# Substitutions in a nanobody against a bacterial RNase III domain-containing protein

The target, a bacterial RNase III domain-containing protein: MAEQELAWTGDAVLGLFARQHVLARLGRIDTPAFLELTSNGFLSCMGRPTRIEAEIGLVYNREGLAAAFSYIEARLLPTWRTQQSRRARQRSAR

The starting nanobody, numbered sequentially along its chain: EVQLVESGGGLVQPGGSLRLSCAASGRTSSINLMGWFRQAPGQEREFVALILWKDGFTDYSDSAKGRFTISRDNAKNTVYLQMNSLKPEDTGVYFCAAYVYIGTYYTYWGQGTQVTVSS

Folding the sequences together gives this model.
Amino acid sequence: MAEQELAWTGDAVLGLFARQHVLARLGRIDTPAFLELTSNGFLSCMGRPTRIEAEIGLVYNREGLAAAFSYIEARLLPTWRTQQSRRARQRSAR
Amino acid sequence: EVQLVESGGGLVQPGGSLRLSCAASGRTSSINLMGWFRQAPGQEREFVALILWKDGFTDYSDSAKGRFTISRDNAKNTVYLQMNSLKPEDTGVYFCAAYVYIGTYYTYWGQGTQVTVSS
């Protein structure tokens, strides 16, 4: 399956994950938090955004939604938490 | 509930190798993937490698690619991390993780095993 077709599916899976993650963490809809988790800026920390989304789509196609969510949690969220910690420290230092 | 026990850590010289093991027990049928993370003193825990349980797909951090290999033995519910060409920067406590999704998200962690790479 072509990278772009896998990324098509992976984008939807990432979007669902991000929405559920934001609701669980914040207890409310928060569009800025959702956009940050799904942004090309964030994904670029780990590689080409389309390739990252294609990997998510591949996991989803091979092992289903639960595996794809586990993949996102294991692979993407630690980097996101590191970036948030870095920004918080920079703001506190000012 | 899933219990994870890591082993195989130790002291090794730069350029050396170690093989870590992580044995999973308990409700292991619900595991979606397992992975290895590491944490050096004063650092945040960082991703090293993962393996999907059904398909066997693997993924690695940039620092691990080409040097580390994650593998599994599903009959024993065990994953391995073969670490070659070790560098002082690889020093830290290595944690095994199991990711489980049963309507909601659960992550189980082992106790960690120390890896020290020094002259």

None of these binders has been made or assayed, so every structure and binding effect is a prediction.

## 1. K54N

The starting nanobody is the first parent. Its K54, in CDR2, lies against target E63 and hydrogen-bonds to it through the backbone. With asparagine here, predicted affinity is far lower, and no reliable binding mode emerges. Any substitution keeps the backbone, so the loss probably reflects lysine's long side chain or its positive charge beside the glutamate.

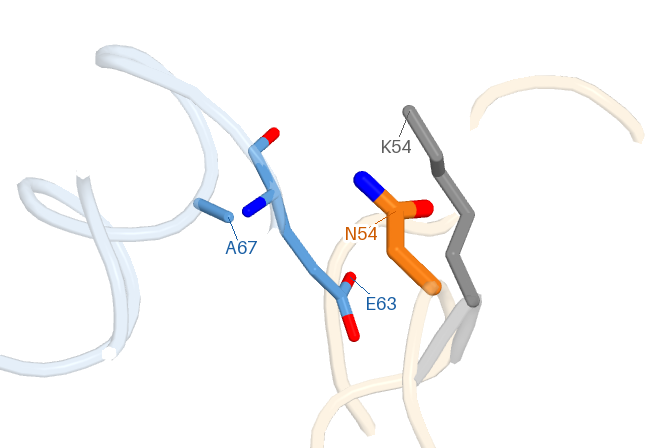
K54N on the parent's pose near target E63 and A67, with the old side chain gray, the new one orange and target residues blue. Throughout, dashed lines are the polar contacts of just the one model drawn; the text follows the consensus of the predictions, so the two can differ.

## 2. Y105Q

In the binder's CDR3, Y105 rests against target E73. The glutamine mutant is predicted to bind much worse, and its position on the target is uncertain. Although an amide can hydrogen-bond to glutamate, it may offer too little nonpolar surface for this site.

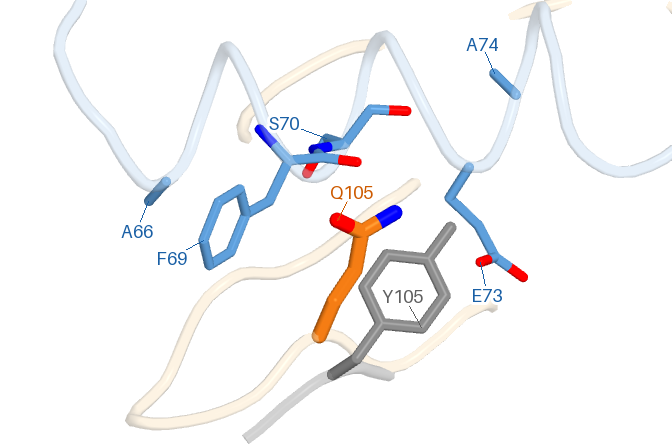
Y105Q on the parent's pose, with target F69, S70, E73 and A74.

## 3. L52R

L52 of the binder's CDR2 touches target V59 and E63. Arginine gives a lower predicted affinity, and the nanobody docks differently. R52 now forms a salt bridge with target E55 but also sits near the like charge of target R51. A new salt bridge is apparently poor compensation for leucine's original fit.

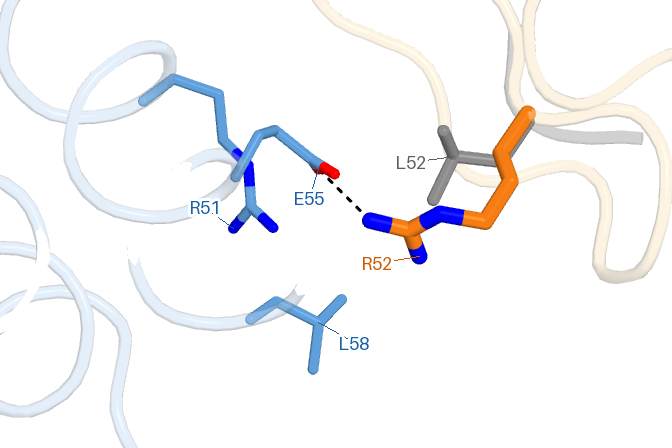
L52R with the parent laid onto the mutant's pose, near target R51, E55 and L58.

## 4. L33H

The CDR1 residue L33 nestles against target S70 and Y71. Predicted affinity is far lower with histidine, and the complex cannot be modelled with confidence. A flat, polar ring is probably a poor stand-in for a branched hydrocarbon against this helix.

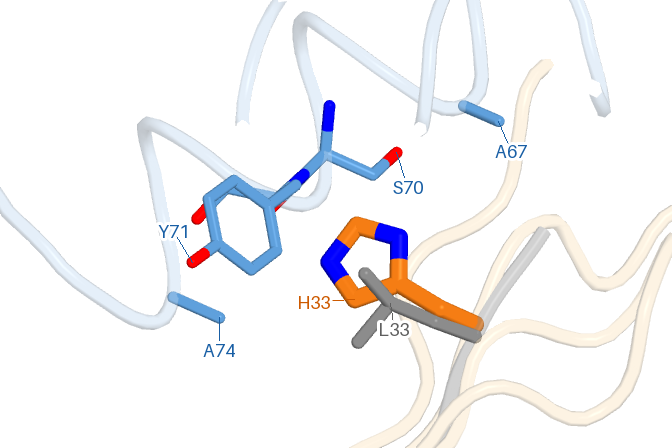
L33H on the parent's pose, with target A67, S70, Y71 and A74.

## 5. D55Q

Binder D55, in CDR2, touches target R62 and E63. It forms a salt bridge with the arginine and a backbone hydrogen bond to the glutamate, whose negative charge lies close to its own. This mutant is predicted to bind about as well as the parent, which stays in place.

Q55 keeps the packing and the bond to E63, and adds a hydrogen bond to the backbone of R62. Removing the charge ends both an attraction and a repulsion, and the two may roughly cancel.

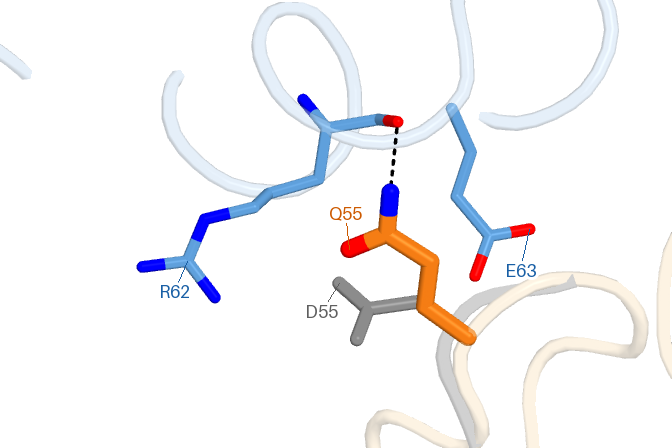
D55Q beside target R62 and E63.

## 6. L50K + L52H + Y101P

In the binder's CDR2, L50 contacts target Y71 and R75, and L52 contacts V59 and E63. Y101 in CDR3 covers target A66 and F69. Together, the substitutions leave predicted affinity much lower, with no dependable docking. Lysine could repel R75, histidine adds polarity and proline constrains the loop, but their effects cannot be separated.

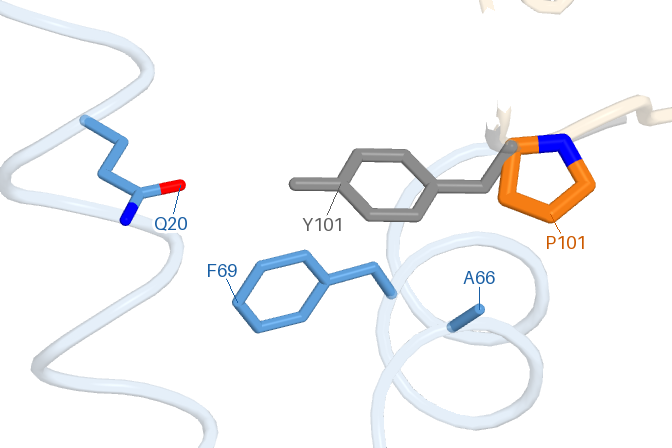
Y101P on the parent's pose, with target Q20, A66 and F69.

## 7. Y101N

Here binder Y101 changes alone, at its contact with target A66 and F69. The mutant is predicted to bind far worse and finds no convincing placement. Both target residues are hydrophobic, and a small polar amide probably cannot cover them as the ring does.

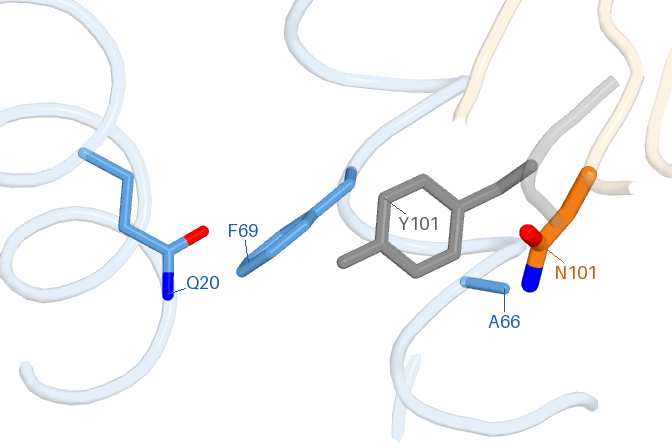
Y101N on the parent's pose, near target Q20, A66 and F69.

## 8. N32D + F57G + Y105M

N32 in the binder's CDR1 touches target A66 and A67 and hydrogen-bonds to S70. F57 in CDR2 leans on target L58 and V59, and Y105 on E73. Predicted affinity is much lower for the combination, whose binding mode is unresolved. All three CDRs change at once, so the result says little about any one substitution.

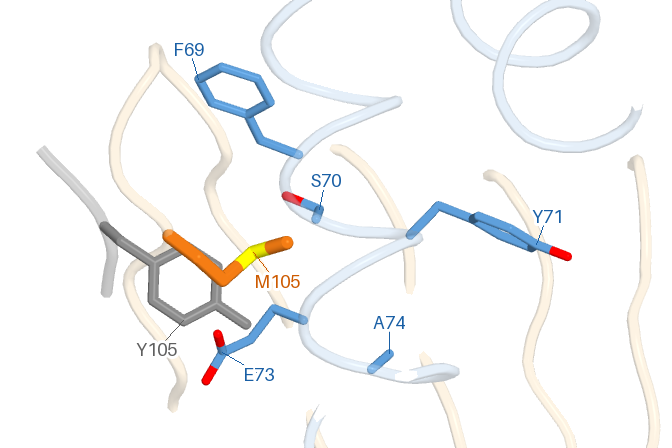
Y105M on the parent's pose, with target F69, S70, E73 and A74.

## 9. L52V

Valine shortens binder L52 by one carbon where it meets target V59 and E63. This mutant is predicted to bind far worse, without a well-defined complex. Being hydrophobic is evidently not enough, and valine may simply fail to reach.

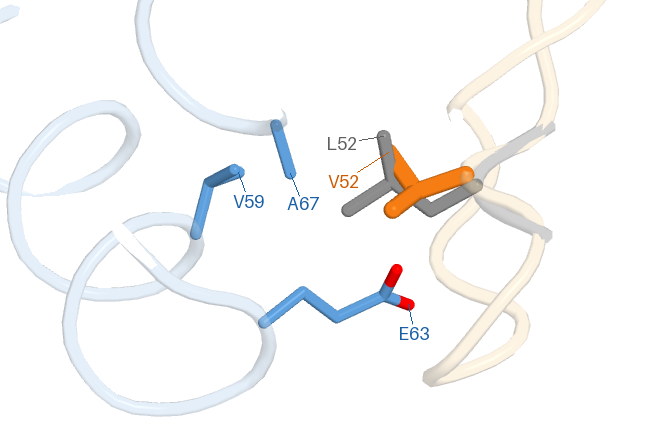
L52V on the parent's pose, near target V59, E63 and A67.

## 10. L52F

Phenylalanine puts an aromatic ring in place of the same leucine, next to target V59 and E63. Predicted affinity is again far lower, and the docking is unreliable. With both a smaller and a larger hydrophobic residue faring badly, the site seems to select for shape.

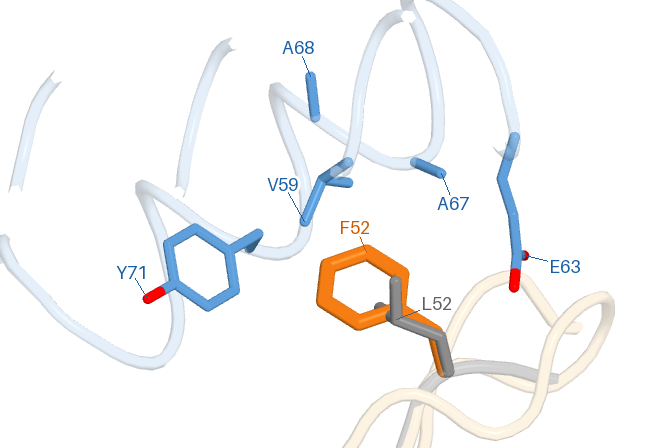
L52F on the parent's pose, with target V59, E63, A67 and Y71.

## 11. L52K

Lysine brings a flexible, positive side chain to binder L52's contact with target V59 and E63. The mutant is predicted to bind much worse, and no trustworthy arrangement is found. Any attraction to E63 presumably fails to replace leucine's snug packing, in keeping with the arginine result.

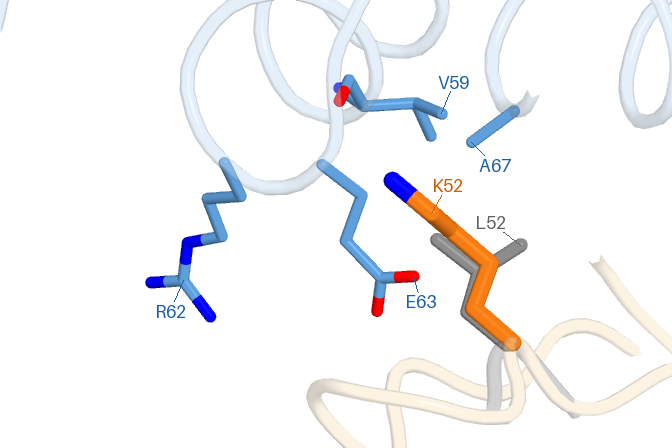
L52K on the parent's pose, near target V59, R62, E63 and A67.

## 12. L52Y + D55A + Y105F

Binder L52 touches target V59 and E63, D55 pairs with R62 and bonds to E63, and Y105 rests on E73. With all three replaced, predicted affinity is far lower and the binding site is left in doubt. L52Y is a plausible cause, given the phenylalanine result, but the other substitutions may contribute.

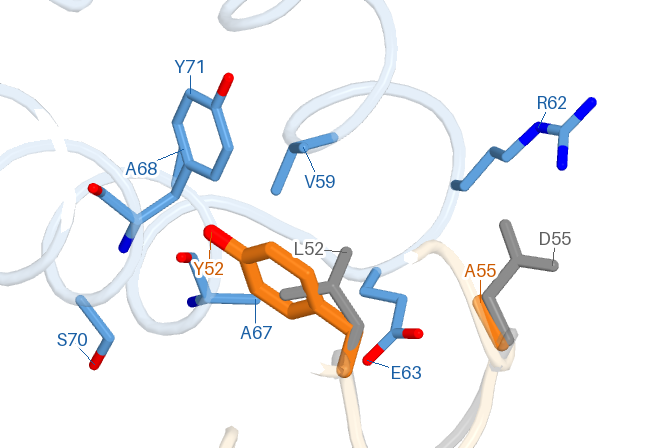
L52Y + D55A on the parent's pose, with target V59, R62, E63 and Y71.

## 13. N32D + W53S + D55S

Binder N32 sits against target A66 and A67 and hydrogen-bonds to S70. W53 in CDR2 only grazes target E63, while D55 lies between an attractive R62 and a repulsive E63. This mutant is predicted to bind better and becomes the parent.

D32 keeps asparagine's contacts and also fits against S70, and S53 remains at the fringe of E63. S55 gives up R62 but keeps the backbone bond to E63 and adds a side-chain hydrogen bond to it. Elsewhere, binder F37 loses touch with target A74. Replacing a repulsion with a hydrogen bond is an appealing explanation, though none of these substitutions is tried alone.

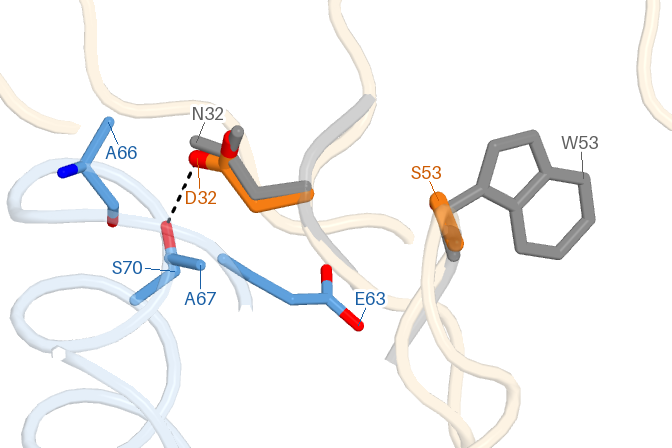
N32D + W53S with target E63, A66, A67 and S70.

## 14. Y105R

In the new parent, binder Y105 contacts target F17 and F69 as well as E73. Arginine leaves predicted affinity essentially unchanged and is not kept.

R105 still lies along F17 and E73, forms a salt bridge with E73 and hydrogen-bonds to target H21, but it loses F69. Binder F37 regains target A74. The polar gains may just offset the lost packing, and the result suggests that a long side chain can stand in for the ring.

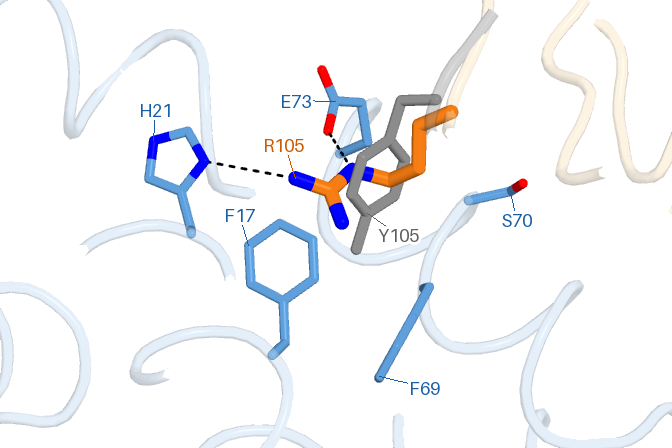
Y105R among target F17, H21, F69 and E73.

## 15. F57G

Glycine removes the side chain of binder F57, which leans on target L58 and V59. Predicted affinity is higher, and the substitution is carried forward.

G57 makes no lasting contact with the target, so the contacts do not explain the gain. Perhaps glycine lets CDR2 settle more comfortably. F57G is also part of mutant 8, which shows how a combination can conceal a substitution that helps in another setting.

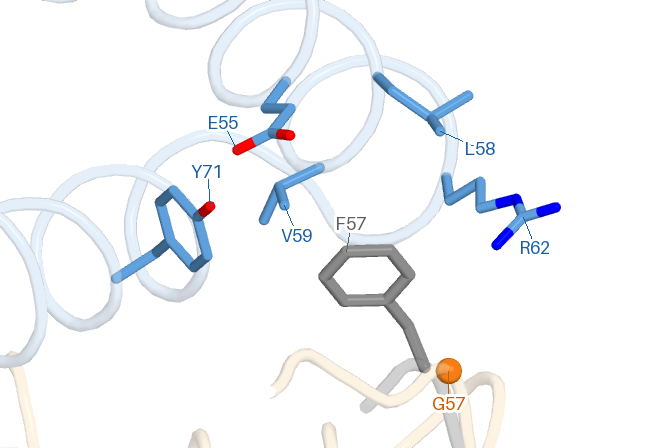
F57G near target L58, V59, R62 and Y71.

## 16. D32P + L52F + S55A

Binder D32 touches target A66, A67 and S70 and hydrogen-bonds to the serine. L52 meets target V59 and E63, and S55 hydrogen-bonds to E63. The triple mutant is predicted to bind far worse, with no credible docking. L52F is already damaging alone in the starting design, and proline and alanine also remove side chains that form hydrogen bonds, so the cause may be shared.

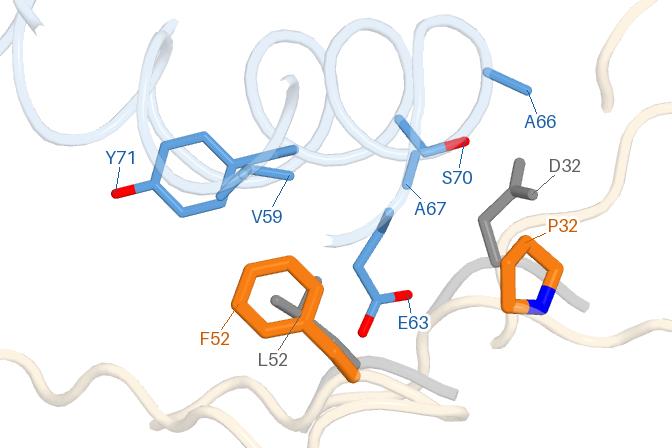
D32P + L52F on the parent's pose, with target V59, E63, A66 and S70.

## 17. L33A + Y99P + Y101F

Binder L33 contacts target S70 and Y71. In CDR3, Y99 lies over target E73 and A74, and Y101 over A66 and F69. Predicted affinity is much lower, and the model settles on no firm placement. Alanine and proline both remove packing surface, and proline may distort the loop. The milder Y101F cannot be judged in their company.

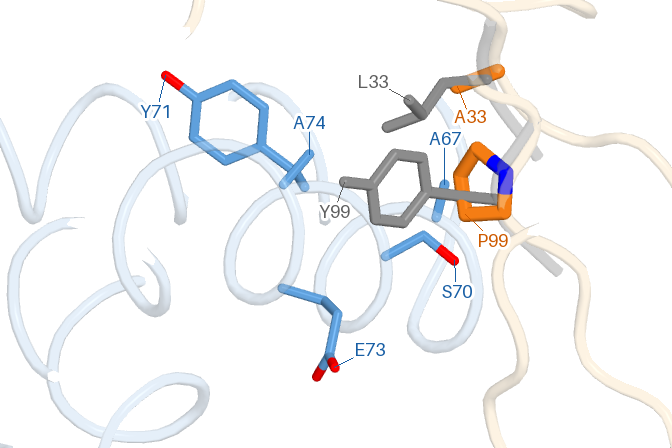
L33A + Y99P on the parent's pose, near target S70, Y71, E73 and A74.

## 18. Y105M

Methionine replaces binder Y105 at its contact with target F17, F69 and E73. The mutant is predicted to bind better and takes over as the parent.

M105 leaves F17, keeps F69 and E73, and picks up target S70. Nearby, binder Y101 gains a hydrogen bond to target Q20. A flexible, nonpolar chain may follow the helix more closely than tyrosine and let CDR3 adjust. Glutamine is similar in length but polar, which could explain its different result, although it is tried on a different parent.

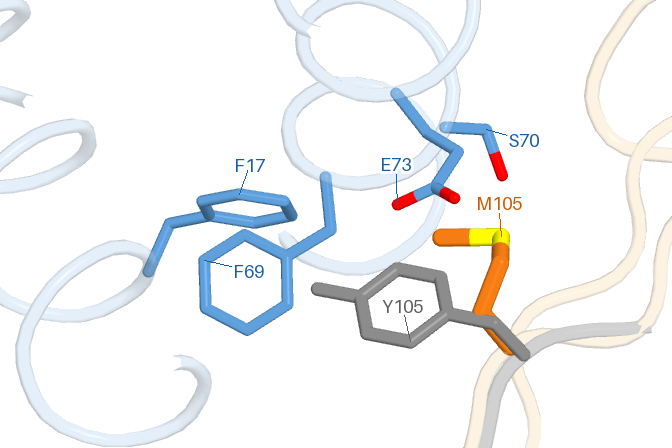
Y105M among target F17, F69, S70 and E73.

## 19. L33W

Tryptophan enlarges binder L33 where it meets target S70 and Y71. Predicted affinity is far lower, and the nanobody's position becomes uncertain. As with histidine, a rigid ring probably fits badly in a space suited to leucine.

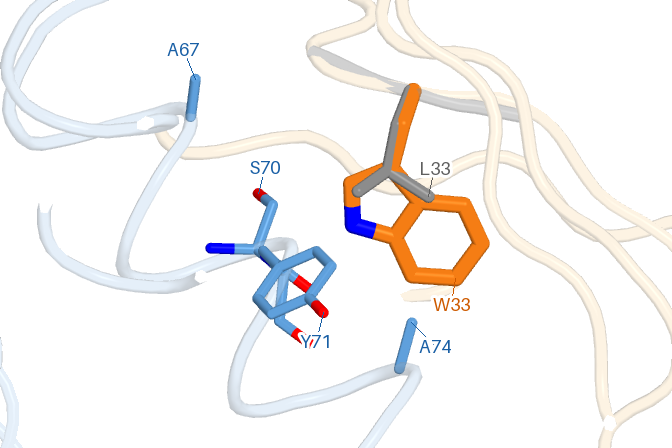
L33W on the parent's pose, with target A67, S70, Y71 and A74.

## The resulting design

The best design is mutant 18, carrying N32D + W53S + D55S + F57G + Y105M. It is predicted to bind far better than the starting nanobody, and its interface is modelled with confidence.

Its sequence: EVQLVESGGGLVQPGGSLRLSCAASGRTSSIDLMGWFRQAPGQEREFVALILSKSGGTDYSDSAKGRFTISRDNAKNTVYLQMNSLKPEDTGVYFCAAYVYIGTMYTYWGQGTQVTVSS

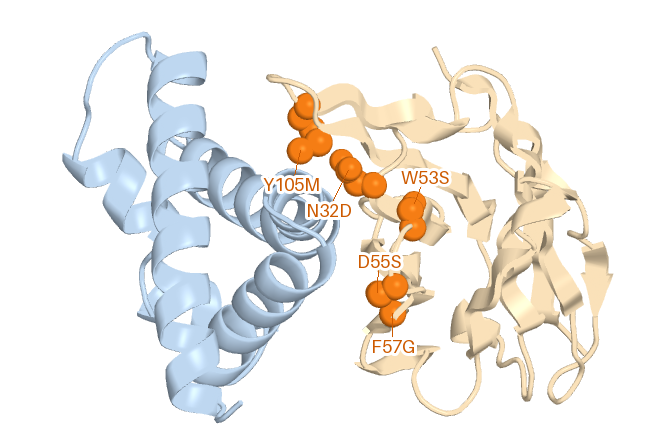
The whole final complex, with the target pale blue, the binder pale orange and the side chains that differ from the start as orange spheres.

## What this target wants from a binder

The predictions favor a close fit to a helical surface centered on target V59 to R75. Binder positions 33 and 52 prefer leucine, against target S70 and Y71 and against V59 and E63, respectively. Rings fare poorly at both, as do valine and positive charges at 52.

Around target E63, the predictions favor keeping binder K54. Position 55 can do without its salt bridge, and the best design uses a serine that hydrogen-bonds to the glutamate. That serine arrives with binder S53 and D32, which bonds to target S70, so the evidence supports them as a set. Position 57 does better as glycine than as phenylalanine.

In CDR3, the predictions favor keeping Y101 over target A66 and F69, where it also bonds to Q20. Position 105 does best with flexible, nonpolar methionine and tolerates arginine. Neutral amides at 54, 101 and 105 are best avoided.

The rest of the modelled interface is never changed in isolation, so its preferences are less certain. Binder Y99 covers target E73 and A74, L50 meets Y71, and D59 hydrogen-bonds to Y71 and forms a salt bridge with R75. From the framework, F37 touches target A74, F47 and the backbone of Y60 engage R75, and E44 bonds to T82. The predictions favor preserving these contacts and the two leucines at 33 and 52 while refining the loops around them.